# A minibinder at the tryptophan site of a tetratricopeptide repeat protein

A tryptophan sits at the center of this helical site on the target, a tetratricopeptide repeat protein, surrounded by aromatic, aliphatic and polar side chains.

Target sequence: MNKICFLLICLFSANQAMSQTNPFLSQQPPQVNGAVNIVTSNLEENSGDAYFADAEKKERHGDLNDAITLFGKAAFEYNSSKKFSQYGSALLRLANAHYLMAHYAEAEQVTLNVALKNYAKIGSKTGQMESYSQLGKIYLAADKLTQSLWFYTQQGILAKQVGDNNAYIDSILGMAQVKTKKKEYTLALKDLNRAELLAKSSNMARFKNQIREAKAQIPAKAMAKKQLVKQ

Starting binder: MSISEEEVIELLDEKSEEFFKLVEATLKTNGFIDEVIESAKEFFSQLLDEAFEKSDLPDSTKASIRKIFKALFDEFIKELKKQ

The predicted pose of the binder on its target:
Amino acid sequence: MNKICFLLICLFSANQAMSQTNPFLSQQPPQVNGAVNIVTSNLEENSGDAYFADAEKKERHGDLNDAITLFGKAAFEYNSSKKFSQYGSALLRLANAHYLMAHYAEAEQVTLNVALKNYAKIGSKTGQMESYSQLGKIYLAADKLTQSLWFYTQQGILAKQVGDNNAYIDSILGMAQVKTKKKEYTLALKDLNRAELLAKSSNMARFKNQIREAKAQIPAKAMAKKQLVKQ
Amino acid sequence: MSISEEEVIELLDEKSEEFFKLVEATLKTNGFIDEVIESAKEFFSQLLDEAFEKSDLPDSTKASIRKIFKALFDEFIKELKKQ
């Protein structure tokens, strides 16, 4: 018993160091080759906004590799200029582009090890909740269901503390998706019905379609069983 | 299809390591919020239950393993607060 407990404590300390590596952060600043390129190509004050706007254009056109590069350059410029709110925004967009390309390890590293830490440092609760939501999506797509559920739970805790009903309902919908994938249909339906009640009482019609689509992912047999027990 | 006691402990060692990293990242980023710590206790209890579902261990053995891993979690939180 004691030997196993000691080994776990030591292993967790070593694994902390290994999980902190972010190859995209190390890659992005050097790849810009920034001092030469930024100085020669940018007579304006800060090219962060220009890179961000170009990245958004590439993102809309589905050119996700270009969007990754440009959001990375925007993030580098924002961080260099100490525009930490815009830095966080560029990081989350960078991570989302990786997520859409199924680059889940890269998306995780940017979101967990850079964006979330940045938002905590500057005290942005909105940015922290957005980071938690992004991590929930990343881990769900990577089939890491415990991690996904953990971060959606943390989103919900923070959303309740700051009174953000939109973020709270979003967290419940995320948790329901995890439970559906775990085939915990009773628990998923409980979450979806709760989200529906909250959305109606808050006059948030935008969740209506998302809730309907989530309920449609539950097998008809499980839905019929719930109807029989509704009394 | 049932896994042994030793396989349960090895599985729990692996799952605890993964989970404690998530808890540490959250607490170091957001501070030691009681509601976050309580949610971590609930999640860890679920991890134990999931591992036990793969076994036919007696209830007394499950209780002993649960006691050990809950003590490990409590020590993890205690040591983390010292940092």

All structures and binding outcomes here are computed, and none has been tested experimentally.

The binder has 83 residues, so higher numbers always belong to the target. Initially it surrounds the target's Trp150 with Phe19, Leu22, Val23 and Thr26 from helix 1, and Val36, Ala40 and Phe43 from helix 2.

## E24R and I33A

These binder mutations are predicted to leave binding about as it is. Position 24 on helix 1 holds no lasting contact with either charge, and shortening loop residue Ile33 removes only a graze against Gln161. The pose shifts, and the starting design remains the baseline.

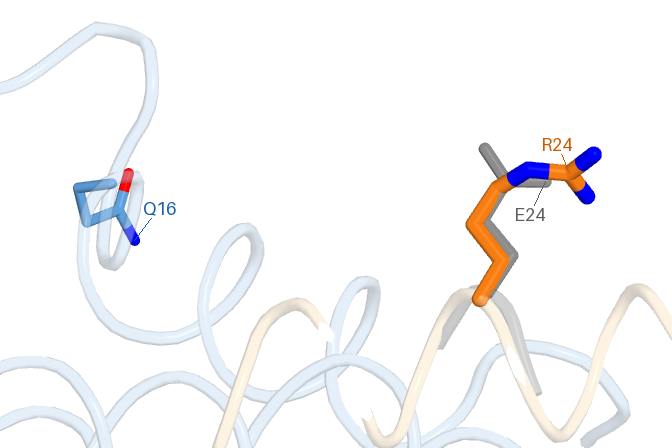
E24R near the target's Gln16, with the old side chain gray, the new one orange and target residues blue. Dashes in these pictures mark polar contacts in a single prediction; the text counts only contacts that most of the models share.

## D13E, V23G, E24S and L80V

Against the baseline, this variant ranks higher for predicted binding. It adopts a different pose, where the longer Glu13 lies against the target's Leu11, while Gly23 only brushes Trp150. Positions 24 and 80 stay off the interface. No single mutation can take the credit, and all four enter the new baseline.

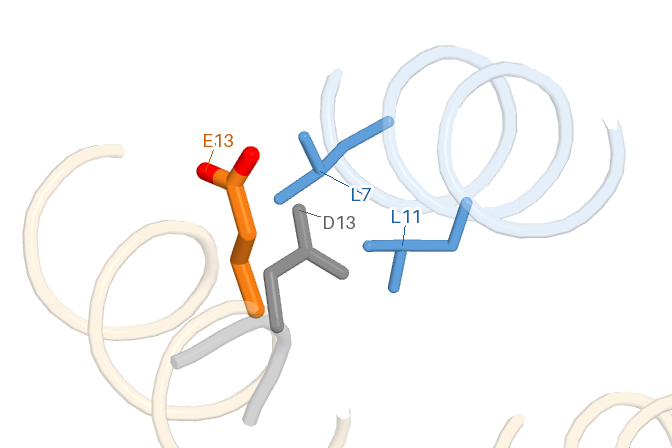
D13E by the target's Leu7 and Leu11, with the old binder laid onto the new pose.

## E13N and E50D

This variant may well bind far less tightly than the baseline, according to the model. Glu13 had rested on the target's Leu11, and Glu50 on helix 2 had hydrogen-bonded to Thr146. Both replacements are shorter and might not reach, but no reliable pose emerges to check that.

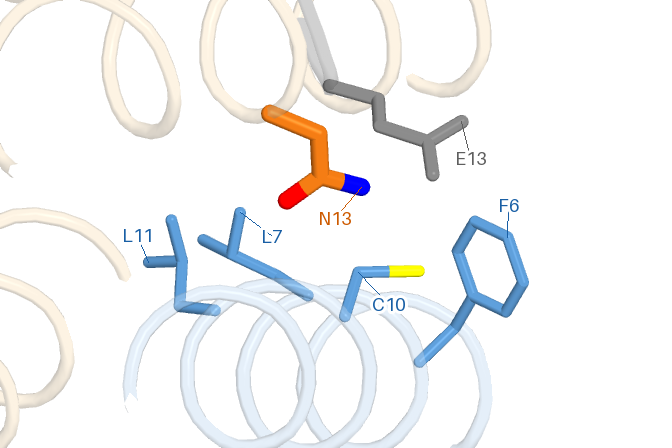
E13N with the target's Phe6, Leu7, Cys10 and Leu11.

## E13N and G23V

Predicted binding after these mutations is reduced. Val23 settles back onto Trp150, and the shifted pose restores contacts from Phe19 and Thr26 to that residue. However, Asn13 leaves the target's Leu11, the binder's Glu5 and Ile9 leave the target's Ile4 and Leu7, and Glu18 loses its hydrogen bond to Gln147. Those losses may outweigh the gains.

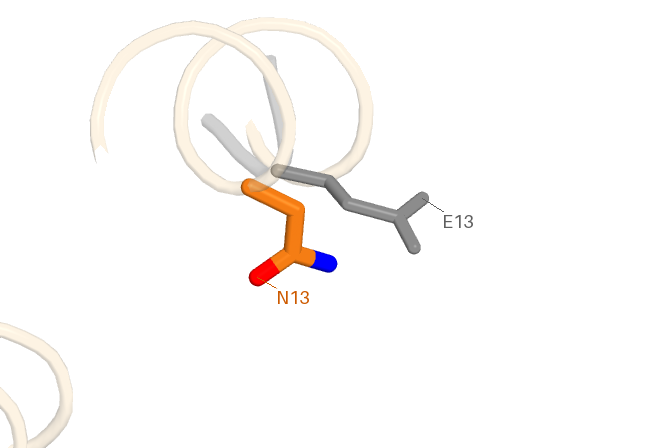
E13N, with the old binder laid onto the new pose and no target residue close enough to draw.

## G23V and T26I

This pair looks like a large step backward in the model. Val23 again meets Trp150, and Ile26 keeps the threonine's neighbors: Tyr132, Trp150, Phe151 and Gln154. The same contacts from the binder's Glu5, Ile9 and Glu18 disappear. Isoleucine has no hydroxyl, so one possible cost is that it cannot compensate with a hydrogen bond to Trp150.

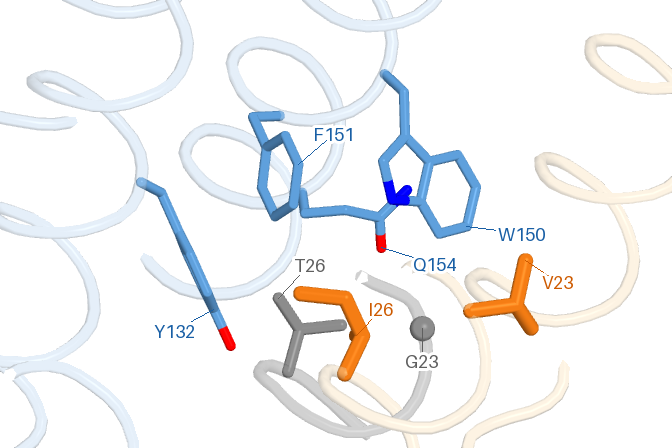
T26I and G23V with the target's Tyr132, Trp150, Phe151 and Gln154.

## T26I and L72V

Applied to the baseline, these mutations are predicted to strongly disfavor binding, and the binder cannot be placed with confidence. Thr26 had occupied the aromatic patch around Trp150, while Leu72 on helix 3 lay against the target's Phe12. Added bulk at the former or lost reach at the latter could be responsible.

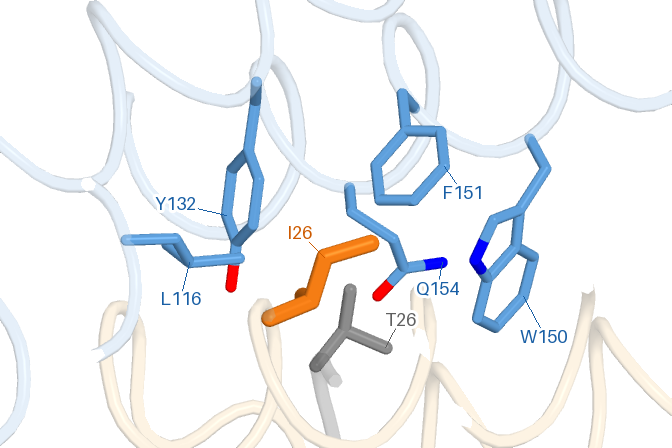
T26I laid onto the earlier pose, among the target's Leu116, Tyr132, Trp150, Phe151 and Gln154.

## L12Q, E18K, E35Q and L57R

These binder mutations greatly weaken predicted binding, leaving no dependable pose. Glu18 had hydrogen-bonded to Gln147, and Glu35 had formed a salt bridge with Lys160, whereas the two leucines made little or no contact. Reversing one charge and neutralizing the other plausibly suits this lysine-bordered site poorly.

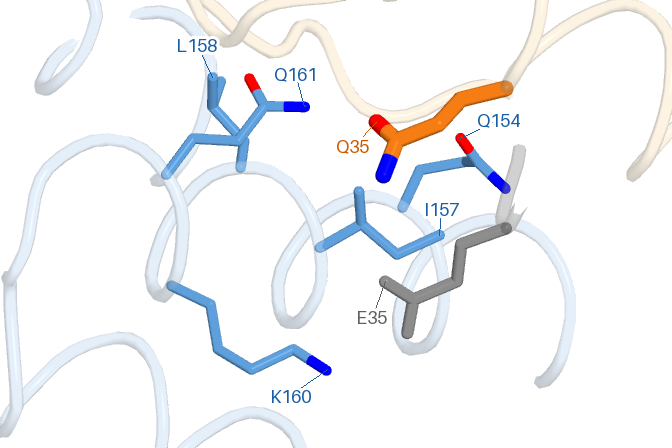
E35Q laid onto the earlier pose, near the target's Ile157, Lys160 and Gln161.

## L22V and G23V

Compared with the baseline, this variant ranks higher for modeled binding. The smaller Val22 gives up Leu112 but nestles against Tyr139, Gln147, Trp150 and Phe151. As the pose shifts, Ala25 picks up Leu112, Val23 and Phe19 close onto Trp150, and Thr26 hydrogen-bonds to it.

Contacts with the target's Ile4 and Leu7 are lost here too, so they appear dispensable. Since G23V also featured in losing variants, its value seems to depend on its company: perhaps trimming residue 22 lets helix 1 seat better. Both mutations are carried forward.

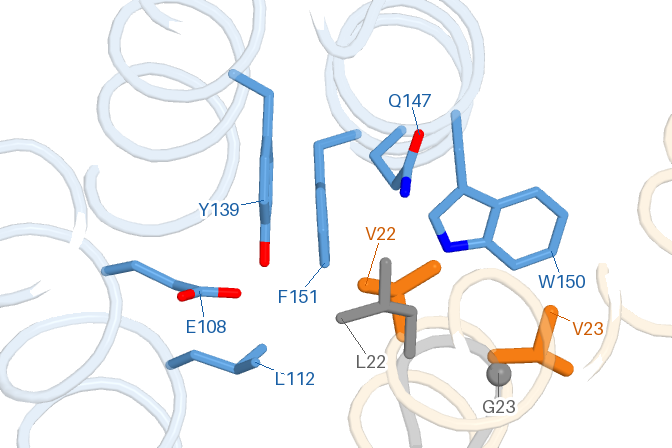
L22V and G23V with the target's Leu112, Tyr139, Gln147, Trp150 and Phe151.

## E13N and T26I

On the computed evidence, this variant may well bind much less tightly than the new baseline. Position 13 has no stable contact before or after. Ile26 gains Tyr132 and Phe151 as neighbors but forfeits the hydrogen bond to Trp150, and the pose shifts. That makes T26I the likelier cause, although it is not isolated.

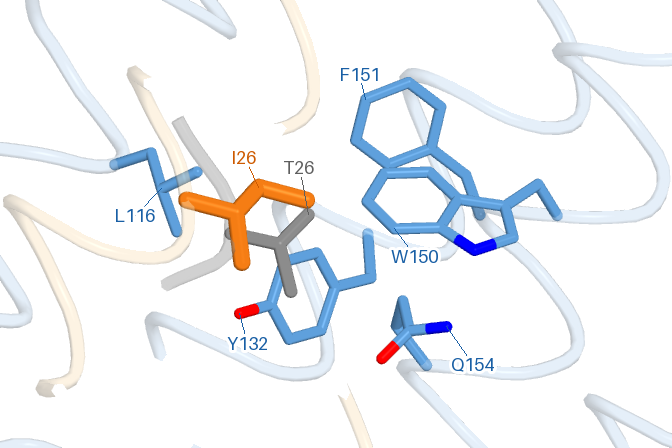
T26I with the target's Leu116, Tyr132, Trp150, Phe151 and Gln154.

## N30S, V36A, F43T and L47I

Expected binding after these mutations is sharply reduced. Ser30 loses the asparagine's hydrogen bond to Tyr132. Ala36 and Thr43 only skim Trp150, and the phenylalanine's contacts with Leu149 and Thr153 vanish, though Ile47 still meets Thr146. The smaller side chains probably leave the helix 2 side of the interface underfilled.

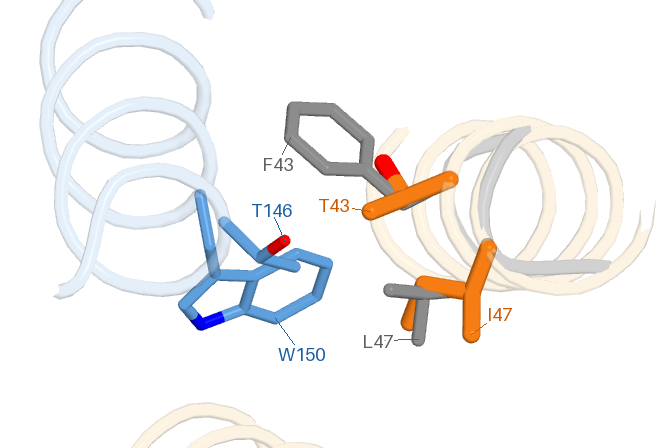
F43T and L47I by the target's Thr146 and Trp150, with the old binder laid onto the new pose.

## E35K and F43D

This mutant looks like a major setback for predicted binding, with no trustworthy pose. Aspartate would put a charge where Phe43 covered Leu149, Trp150 and Thr153, and burying a carboxylate is costly. Lys35, replacing a glutamate that leaned on Ile157, may add to the damage.

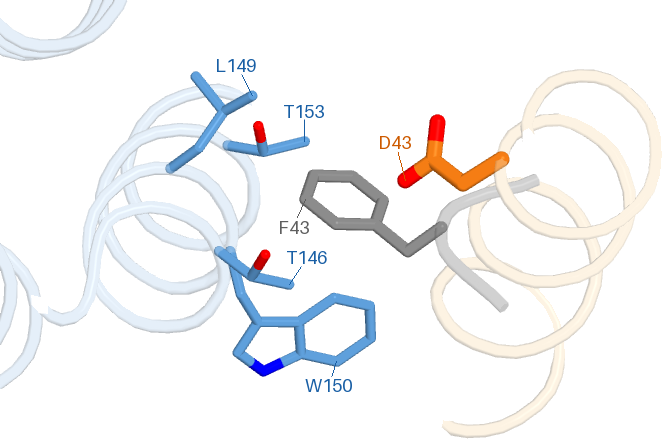
F43D laid onto the earlier pose, with the target's Thr146, Leu149, Trp150 and Thr153.

## E18R, V22P, V23Q and T29V

Introduced into the baseline, these mutations heavily disfavor modeled binding. No convincing complex forms, so the explanation rests on the old contacts. Arg18 reverses a charge paired with Lys144, proline probably distorts helix 1, Gln23 brings a polar group against Trp150, and Val29 lacks the hydroxyl that could bond to Tyr132.

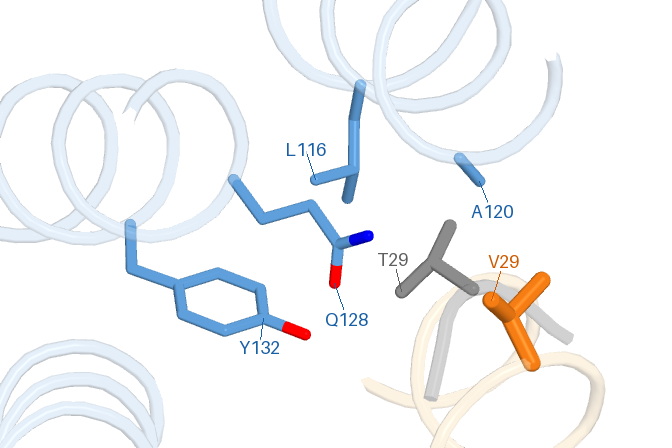
T29V laid onto the earlier pose, with the target's Leu116, Ala120, Gln128 and Tyr132.

## E50D and L72V

These binder mutations leave predicted binding essentially as it is. The shorter Asp50 loses the salt bridge to Lys182, suggesting that this peripheral pairing contributes little. Position 72 has no persistent contact in this pose as either residue. The baseline is kept.

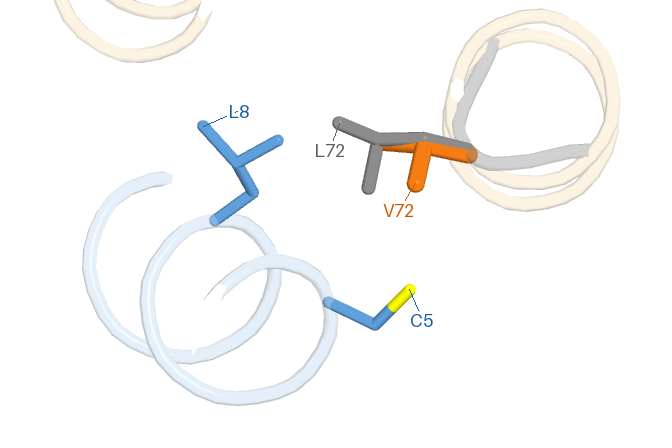
L72V near the target's Cys5 and Leu8, with the old binder laid onto the new pose.

## E18L, V22I, V23I and F43W

Set beside the baseline, this variant ranks far lower for predicted binding, and its placement is uncertain. Leu18 cannot reproduce the glutamate's polar bonds to Lys144 and Gln147. The other mutations all enlarge side chains already touching Trp150, so crowding is also plausible.

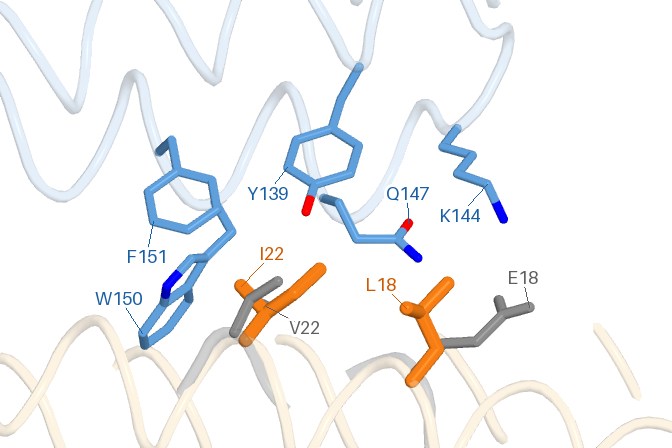
V22I and E18L laid onto the earlier pose, with the target's Tyr139, Lys144, Gln147, Trp150 and Phe151.

## I33F, F43L, L47R and E50Q

Taken as a whole, this variant is expected to bind far less tightly. Leu43 loses Thr153, Gln50 gives up the Lys182 salt bridge, and Phe33 finds no steady partner, although Arg47 gains a hydrogen bond to Thr146. The cost may lie in the shifted pose, which separates Val22 from Tyr139 and Trp150 and breaks the salt bridge from the binder's Lys21 to Glu108.

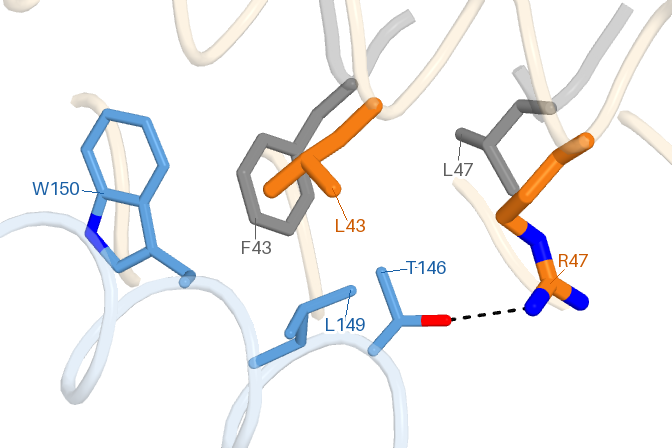
F43L and L47R by the target's Thr146, Leu149 and Trp150, with the old binder laid onto the new pose.

## V22N, T26I, T29L and F43I

Computed binding after these mutations is roughly unchanged. Ile26 and Leu29 lose the threonines' hydrogen bonds to Trp150 and Tyr132, and the Lys21 salt bridge and Ala25 contact also go. In exchange, Asn22 hydrogen-bonds to Tyr139 and Gln147 and makes a backbone hydrogen bond with Trp150. Leu29 adds Lys117, while Ile43 keeps the phenylalanine's partners. The new polar bonds may explain why T26I is tolerated here. The baseline stands.

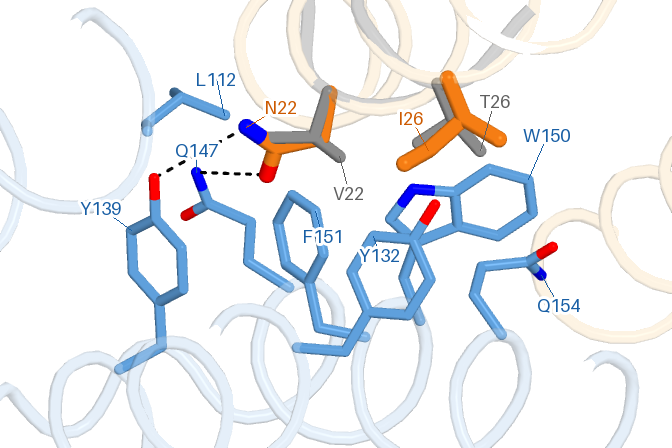
V22N and T26I by the target's Tyr132, Tyr139, Gln147 and Trp150, with the old binder laid onto the new pose.

## The best design and what the target wants

The best design is the L22V and G23V variant, which differs from the start by D13E, L22V, E24S and L80V and is predicted to bind better.

Final binder: MSISEEEVIELLEEKSEEFFKVVSATLKTNGFIDEVIESAKEFFSQLLDEAFEKSDLPDSTKASIRKIFKALFDEFIKEVKKQ

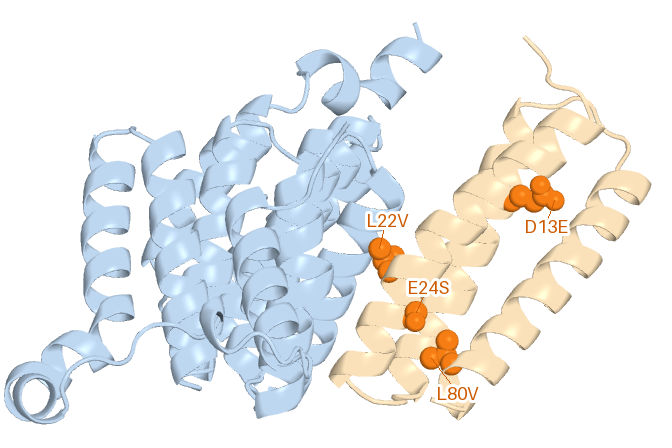
The final complex, with the target pale blue, the binder pale orange and side chains that differ from the start as orange spheres.

The predictions favor a snug, largely hydrophobic enclosure for Trp150, built from the binder's Phe19, Val22, Val23, Val36, Ala40 and Phe43. Compact valines work well together at 22 and 23, and position 43 appears to want a substantial nonpolar side chain. Asn22 and Ile43 are tolerated in one combination.

Around that core, they favor hydrogen bonds from Thr26 to Trp150, Thr29 and Asn30 to Tyr132, and Ser39 to Gln154, with an acidic Glu18 facing Lys144 and Gln147. The Glu50 salt bridge seems optional.

Although the evidence comes from combined mutations, the predictions argue against charge at 43, proline within helix 1, removing the acids at 18 and 35, isoleucine at 26 without compensating contacts, and shrinking or enlarging several of the tryptophan's neighbors at once.